Sequence changes in a minibinder against cold shock-like protein CspD

The target is the bacterial cold shock-like protein CspD.

Target sequence: METGTVKWFNNAKGFGFICPAGGGEDIFAHYSTIQMDGYRTLKAGQKVNFSVHQGPKGNHASLIVPLEEGAKSKKSDPISS

Starting binder sequence: SKYLKEKIARAMIKILIEIGAPIDQRMMILDDMIDEIYERAKKKGKMSKKDRKRKRILKRKIAKLEKKMNVVLDMIRFLMNN

In silico complex, binder last:
Amino acid sequence: METGTVKWFNNAKGFGFICPAGGGEDIFAHYSTIQMDGYRTLKAGQKVNFSVHQGPKGNHASLIVPLEEGAKSKKSDPISS
Amino acid sequence: SKYLKEKIARAMIKILIEIGAPIDQRMMILDDMIDEIYERAKKKGKMSKKDRKRKRILKRKIAKLEKKMNVVLDMIRFLMNN
Repeated sequence: METGTVKWFNNAKGFGFICPAGGGEDIFAHYSTIQMDGYRTLKAGQKVNFSVHQGPKGNHASLIVPLEEGAKSKKSDPISS
Repeated sequence: SKYLKEKIARAMIKILIEIGAPIDQRMMILDDMIDEIYERAKKKGKMSKKDRKRKRILKRKIAKLEKKMNVVLDMIRFLMNN
């Protein structure tokens, strides 16, 4: 699997493109390949893991898993004391 | 030839991806501006007449950008499938 950052993703049409971290061509991402619990959407800047398959008109992601950035501290307790 | 047509399609798709990026970015910026209007309305308990007018203008701009983005996306889909 490879790592990359979502370049842009259109929710209405259900597809977009990923910038691979290692460089190279942008990779086609269809919403049906986003396999996770919960909401199936991507946003520009989102970091993802994915598998790549070559196609005649470009590379396609076959399994897209969003990465949690900075661990799980998003819900770290607000320090009130 | 088939290979040449596929090579041209890949190049056109590459260009269309780059055209779509600033459109998407601008729509995100306009959405953020609308969110700011809603946050103001939430704090005041109502939306001002000025902010209602601004929200309408921003939504109209987003609708225009959505139309442009739909053209880009339809062209990409066509090239990928043909």

All complex structures are predictions, and every effect on binding is computed from them rather than measured.

1. The first design changes I to F at position 17 and D to W at position 74 of the starting binder. I17, in helix 1, rests against target K7, W8, F17 and D26, with a backbone hydrogen bond to W8; D74, in helix 2, forms a salt bridge with target K13. Predicted binding is greatly reduced, and no reliable bound arrangement emerges. Crowding by the aromatic rings or loss of the charge pair could be responsible. The starting binder remains the incumbent.

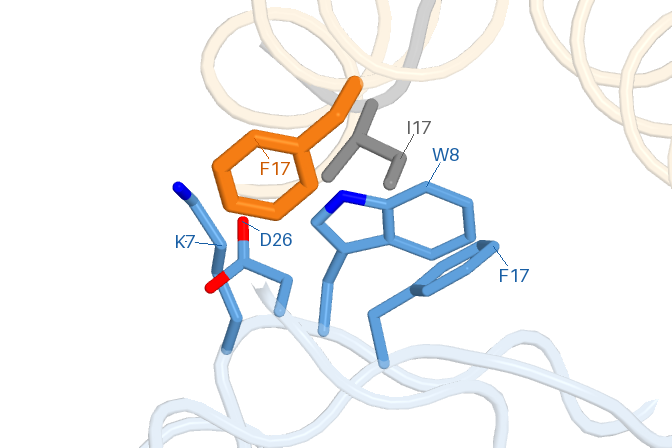
I to F at position 17, overlaid on the earlier pose, with the old side chain gray, the new one orange, and target K7, W8, F17 and D26 blue. Dashes in these pictures mark polar contacts in a single prediction; the text follows the consensus of the predictions, so the two can differ.

2. This design combines E to K at position 6 with I to A at position 76. E6, early in helix 1, touches target P56, while I76, in helix 2, lies against target W8 and F17. It is predicted to bind far worse and cannot be placed reliably on the target. Alanine probably covers the aromatic rings poorly, although the charge reversal may also contribute.

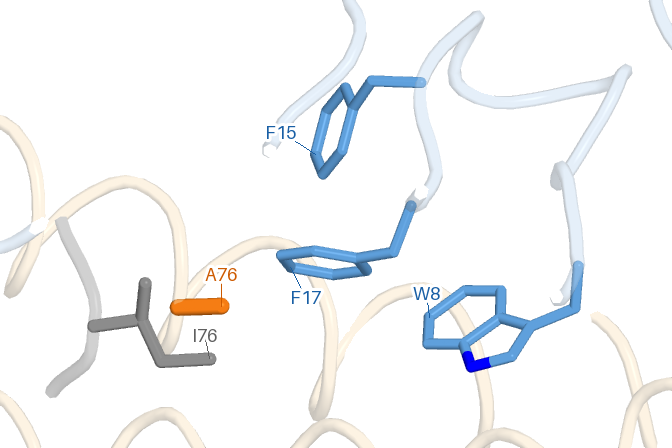
I to A at position 76, beside target W8, F15 and F17.

3. The changes are I to M at position 17 and D to V at position 24, both in helix 1. Both original residues touch target W8, and I17 also meets target K7, F17 and D26. The pair is expected to reduce affinity sharply. The binding geometry is uncertain, so contacts cannot show whether the longer methionine or the loss of aspartate matters more.

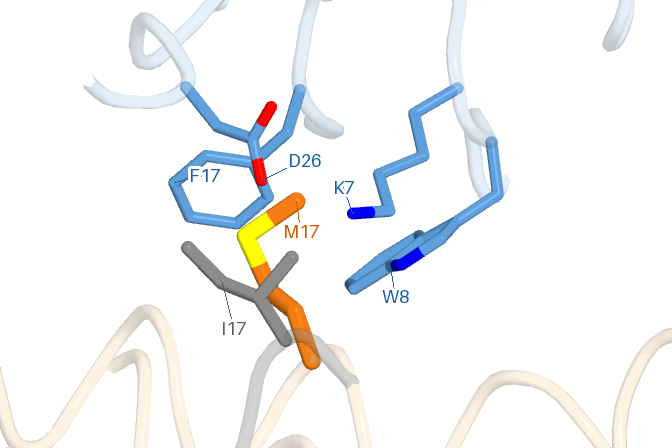
I to M at position 17, overlaid on the earlier pose with target K7, W8, F17 and D26.

4. A single change, K to R at position 42, affects a helix 1 residue that makes no consistent contact with the target. Predicted binding is improved, and this design becomes the incumbent. Arginine forms no lasting contact either, so the interface offers no explanation for the gain.

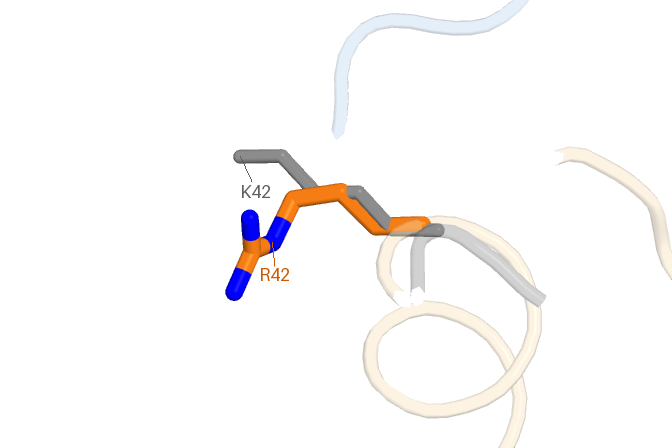
K to R at position 42, with the old binder overlaid on the new pose and no target residue near enough to draw.

5. Next come I to V at position 17 and D to E at position 31. I17 sits among target K7, W8, F17 and D26, whereas D31, further along helix 1, has no regular target partner. The design is predicted to bind better, and both changes join R42 in the incumbent. V17 keeps the isoleucine's contacts, and E31 remains unengaged. Binder R10 gains contact with target G58, and binder M80 gains a backbone hydrogen bond to target K57. The smaller valine may let the helices settle more favorably, but its effect is not isolated.

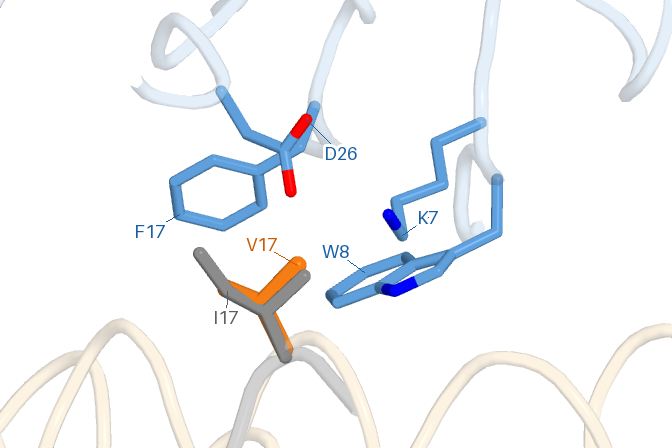
I to V at position 17, among target K7, W8, F17 and D26.

6. This design carries E to H at position 6 and L to F at position 73. E6 touches target P56, and L73, in helix 2, nestles among target W8, N10, K13 and F15. Predicted binding falls steeply relative to design 5. H6 reaches target K57 as well as P56, and F73 keeps the leucine's neighbors. These contacts do not explain the loss, though the rigid ring may be too bulky for its site.

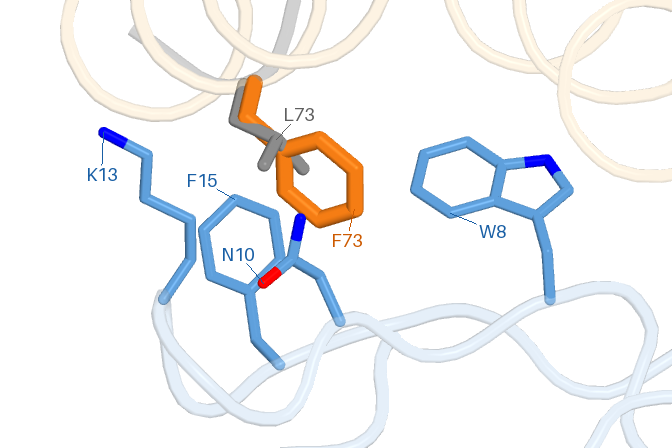
L to F at position 73, beside target W8, N10, K13 and F15.

7. Here R to H at position 10 accompanies M to Y at position 69. R10, in helix 1, forms a salt bridge with target E25 and lies along target K57 and G58; M69, in helix 2, touches target W8. A large reduction in affinity is expected. H10 keeps the same neighbors but replaces the salt bridge with a hydrogen bond, and Y69 meets target N10 instead of W8. Binder K14 now pairs with target E25, while binder R77 loses its hydrogen bond to the target K13 backbone. The substitute salt bridge apparently cannot offset the other disruptions.

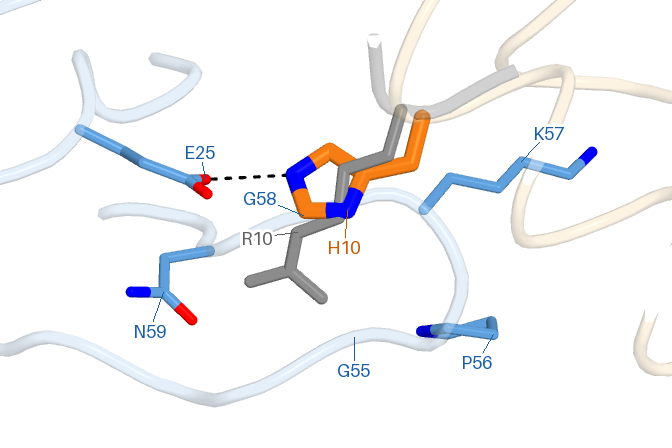
R to H at position 10, near target E25, K57 and G58.

8. The design pairs L to F at position 73 with D to Q at position 74. L73 contacts target W8, N10, K13 and F15, and D74 makes the salt bridge to target K13. It is predicted to bind much worse. F73 retains its neighbors, but neutral Q74 disengages. Binder I76 loses target F15, and binder R77 and M80 lose hydrogen bonds to target K13 and K57, respectively, although binder R10 gains one to the target G55 backbone. Phenylalanine may displace helix 2, consistent with design 6, but the missing salt bridge is also a plausible cause.

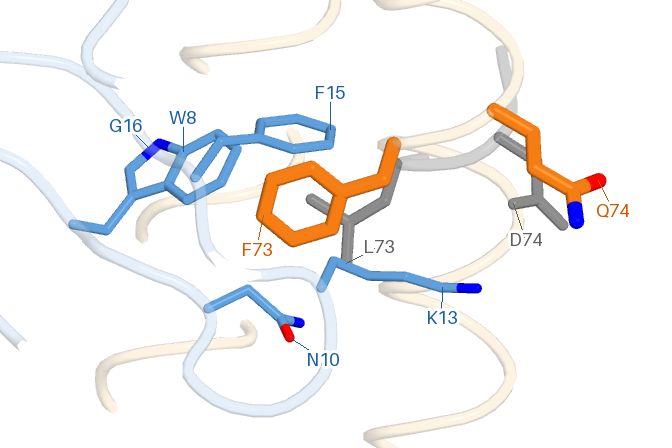
L to F at position 73 and D to Q at position 74, with target W8, N10, K13 and F15.

9. The changes are V to W at position 17 and M to D at position 80. V17 adjoins target K7, W8, F17 and D26. M80, near the end of helix 2, covers target F17 and F28 and makes a backbone hydrogen bond to target K57. Predicted binding is severely reduced, with no dependable model of the complex. Tryptophan may overfill its site, and a carboxylate is probably a poor partner for the phenylalanine rings.

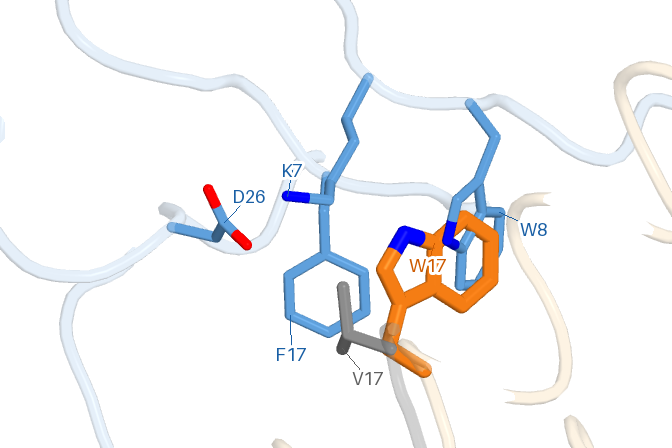
V to W at position 17, overlaid on the earlier pose with target K7, W8, F17 and D26.

10. Helix 2 receives L to E at position 73 and R to L at position 77. L73 touches target W8, N10, K13 and F15; R77 hydrogen bonds to the target K13 backbone while lying near that lysine's positive charge. The design is predicted to bind worse. E73 keeps the leucine's neighbors, adding a hydrogen bond to target N10 and a salt bridge to K13. L77 meets target K13 and F15, and binder N70 also bonds to that lysine. However, binder V17 loses its backbone hydrogen bond to target W8, and binder E18 its salt bridge to target K7. These helix 1 losses, or the cost of partly burying glutamate, may outweigh the gains.

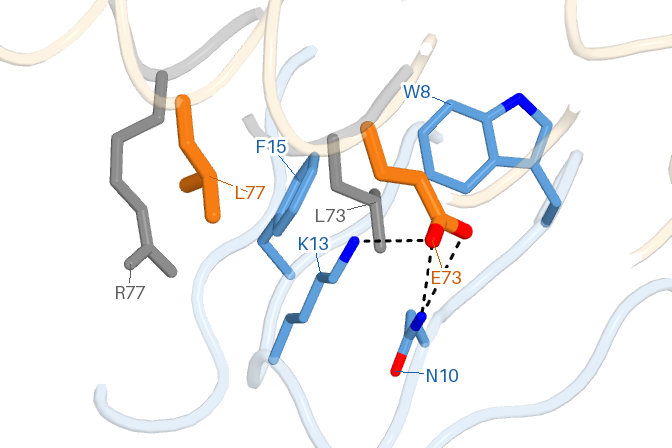
L to E at position 73 and R to L at position 77, with target W8, N10, K13 and F15.

11. This design introduces R to N at position 10 and D to M at position 24. R10 pairs with target E25 and touches K57 and G58, while D24 borders target W8. Expected affinity drops sharply, and the binder's placement is unresolved. Short, neutral asparagine cannot reproduce the salt bridge, which is one likely cause, although methionine may also fit poorly.

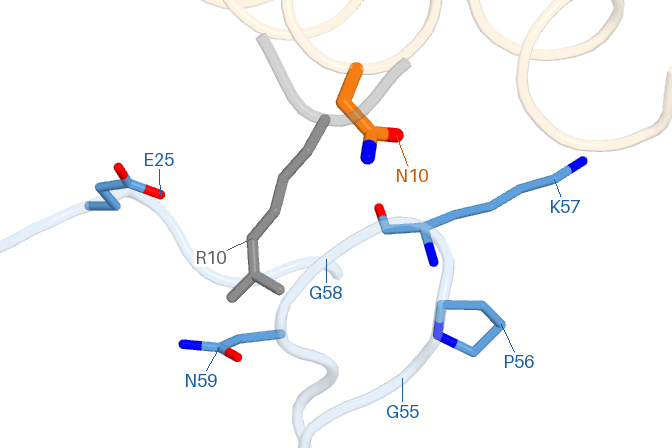
R to N at position 10, near target E25, K57 and G58.

12. The next changes are M to I at position 27 and L to S at position 73. M27, in helix 1, has no persistent target contact; L73 sits among target W8, N10, K13 and F15. Together they are expected to enhance affinity, and this design replaces design 5 as the incumbent. I27 remains unengaged. S73 gives up target W8 but keeps K13 and F15 and hydrogen bonds to N10. Binder N70 also bonds to target N10 and touches K13. A small hydroxyl side chain may suit this polar edge of the aromatic surface, though I27 could contribute indirectly.

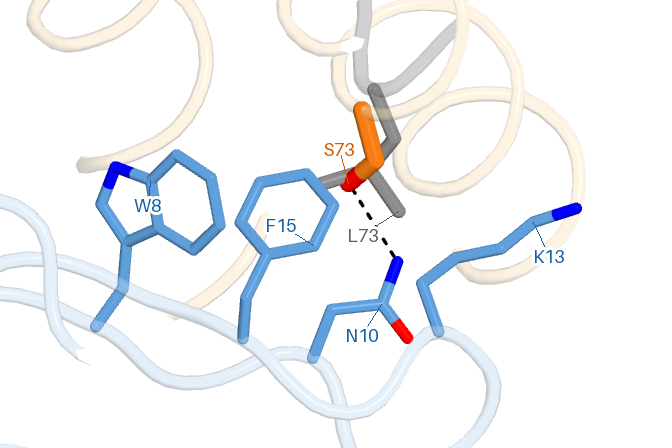
L to S at position 73, beside target W8, N10, K13 and F15.

13. The only change is E to F at position 6, where glutamate touches target P56. Predicted binding is essentially unchanged, and the incumbent keeps E6. The ring contacts both P56 and K57 in the target loop, suggesting that the negative charge is dispensable and that extra contact here adds little.

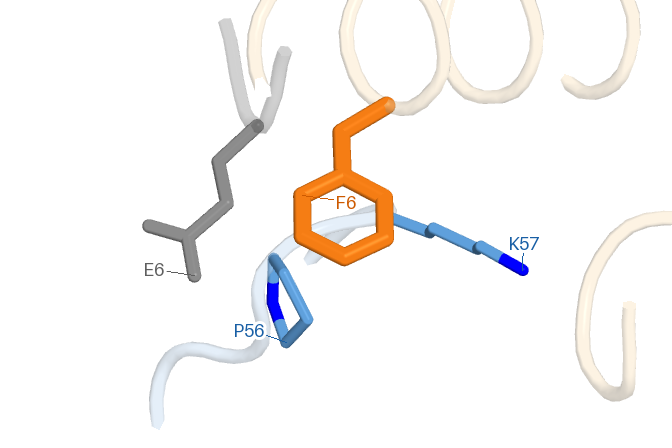
E to F at position 6, next to target P56 and K57.

14. This design combines R to L at position 10 with I to V at position 76. R10 engages target E25, K57 and G58, and I76 spans target W8, F15 and F17. Predicted binding is reduced. L10 retains only target K57, V76 no longer reaches target W8, and binder V17 loses target D26. Both the missing salt bridge and the thinner coverage of the aromatic surface are plausible causes.

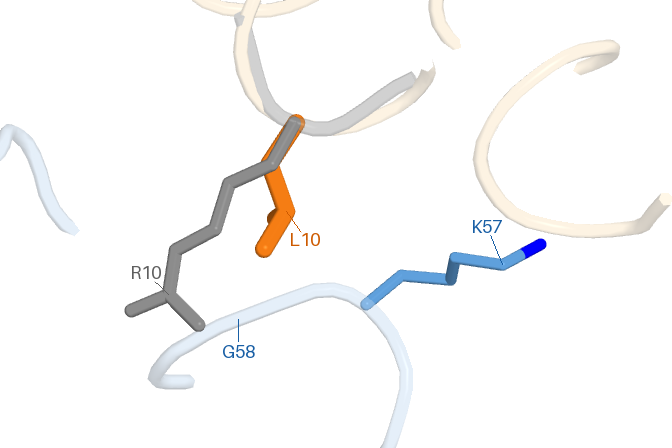
R to L at position 10, with the old binder overlaid on the new pose beside target K57 and G58.

15. The change is G to Y at position 20, in helix 1, where glycine only grazes target W8. The design is predicted to bind worse. Y20 lies against target W8 and hydrogen bonds to target N10, and binder N70, S73 and R77 gain interactions with target K13. Meanwhile, binder D24 and M69 lose target W8, and V17 loses target D26. The large ring seems to make its contacts at the expense of existing ones.

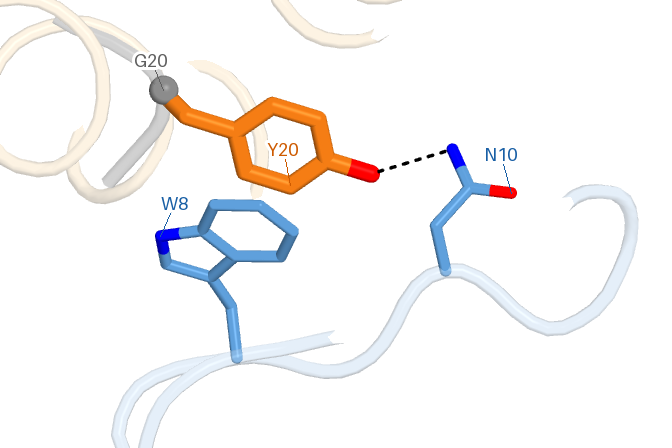
G to Y at position 20, next to target W8 and N10.

16. A single change, R to K at position 10, replaces the arginine that pairs with target E25 and touches K57 and G58. Expected affinity stays about the same, so R10 is retained. Lysine preserves the salt bridge and the contact with target K57, but not G58. A long, positive side chain therefore appears sufficient.

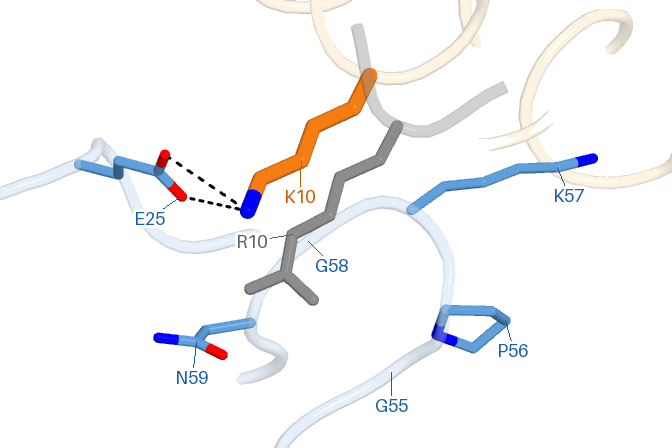
R to K at position 10, near target E25, K57 and G58.

17. This design carries E to R at position 6 and S to N at position 73. E6 touches target P56; S73 hydrogen bonds to target N10 and contacts K13 and F15. Predicted binding is greatly reduced. R6 still meets target P56. N73 reaches target W8, N10, K13 and F15, but neither it nor binder N70 now hydrogen bonds to N10. The larger amide may disrupt these bonds, although a positive charge at position 6, also present in design 2, could contribute.

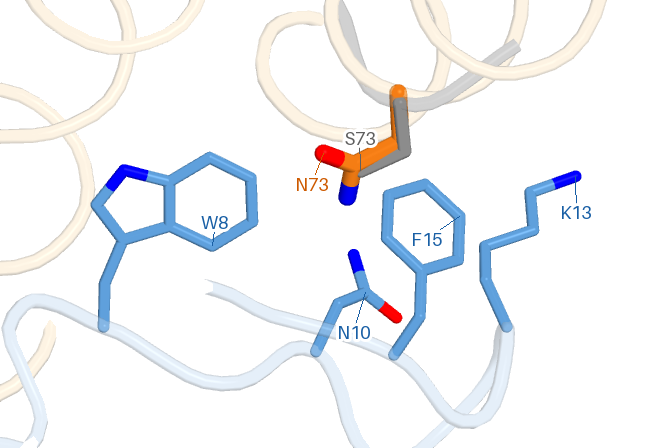
S to N at position 73, beside target W8, N10, K13 and F15.

Design 12 is the best overall. It carries I to V at position 17, M to I at position 27, D to E at position 31, K to R at position 42 and L to S at position 73. It is predicted to bind far better than the starting binder, and its interface is modelled with confidence.

Final binder sequence: SKYLKEKIARAMIKILVEIGAPIDQRIMILEDMIDEIYERARKKGKMSKKDRKRKRILKRKIAKLEKKMNVVSDMIRFLMNN

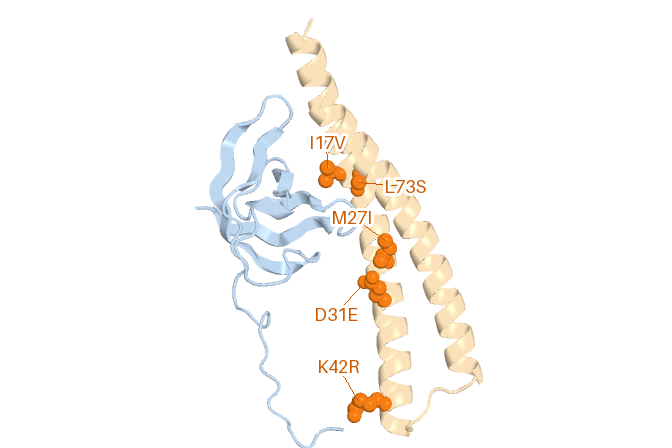
The final complex, with the target pale blue, the binder pale orange and side chains that differ from the start as orange spheres.

The predictions favor a binder that covers target W8, F15, F17 and F28 with moderately sized hydrophobic side chains: valine at position 17, isoleucine at 76 and methionine at 80. Polar interactions surround this core. Binder S73 and N70 hydrogen bond to target N10, binder E18 and D74 pair with target K7 and K13, respectively, and arginine or lysine at binder position 10 pairs with target E25. Arginine at position 42 is also favored, for reasons the contacts do not reveal.

The clearest thing to avoid is tyrosine in place of binder G20, beside target W8. The predictions also disfavor designs with F, M or W at position 17; F, E or N at 73; H, N or L at 10; a shorter side chain at 76; or loss of aspartate at 24 or 74. Position 6 tolerates phenylalanine, whereas K, H and R there appear only in designs predicted to bind far worse. Apart from the tyrosine, all these unfavorable changes come paired with others, so their individual effects remain inferences. Overall, the predictions favor a close fit over the aromatic surface, with the surrounding hydrogen bonds and salt bridges intact, over added bulk.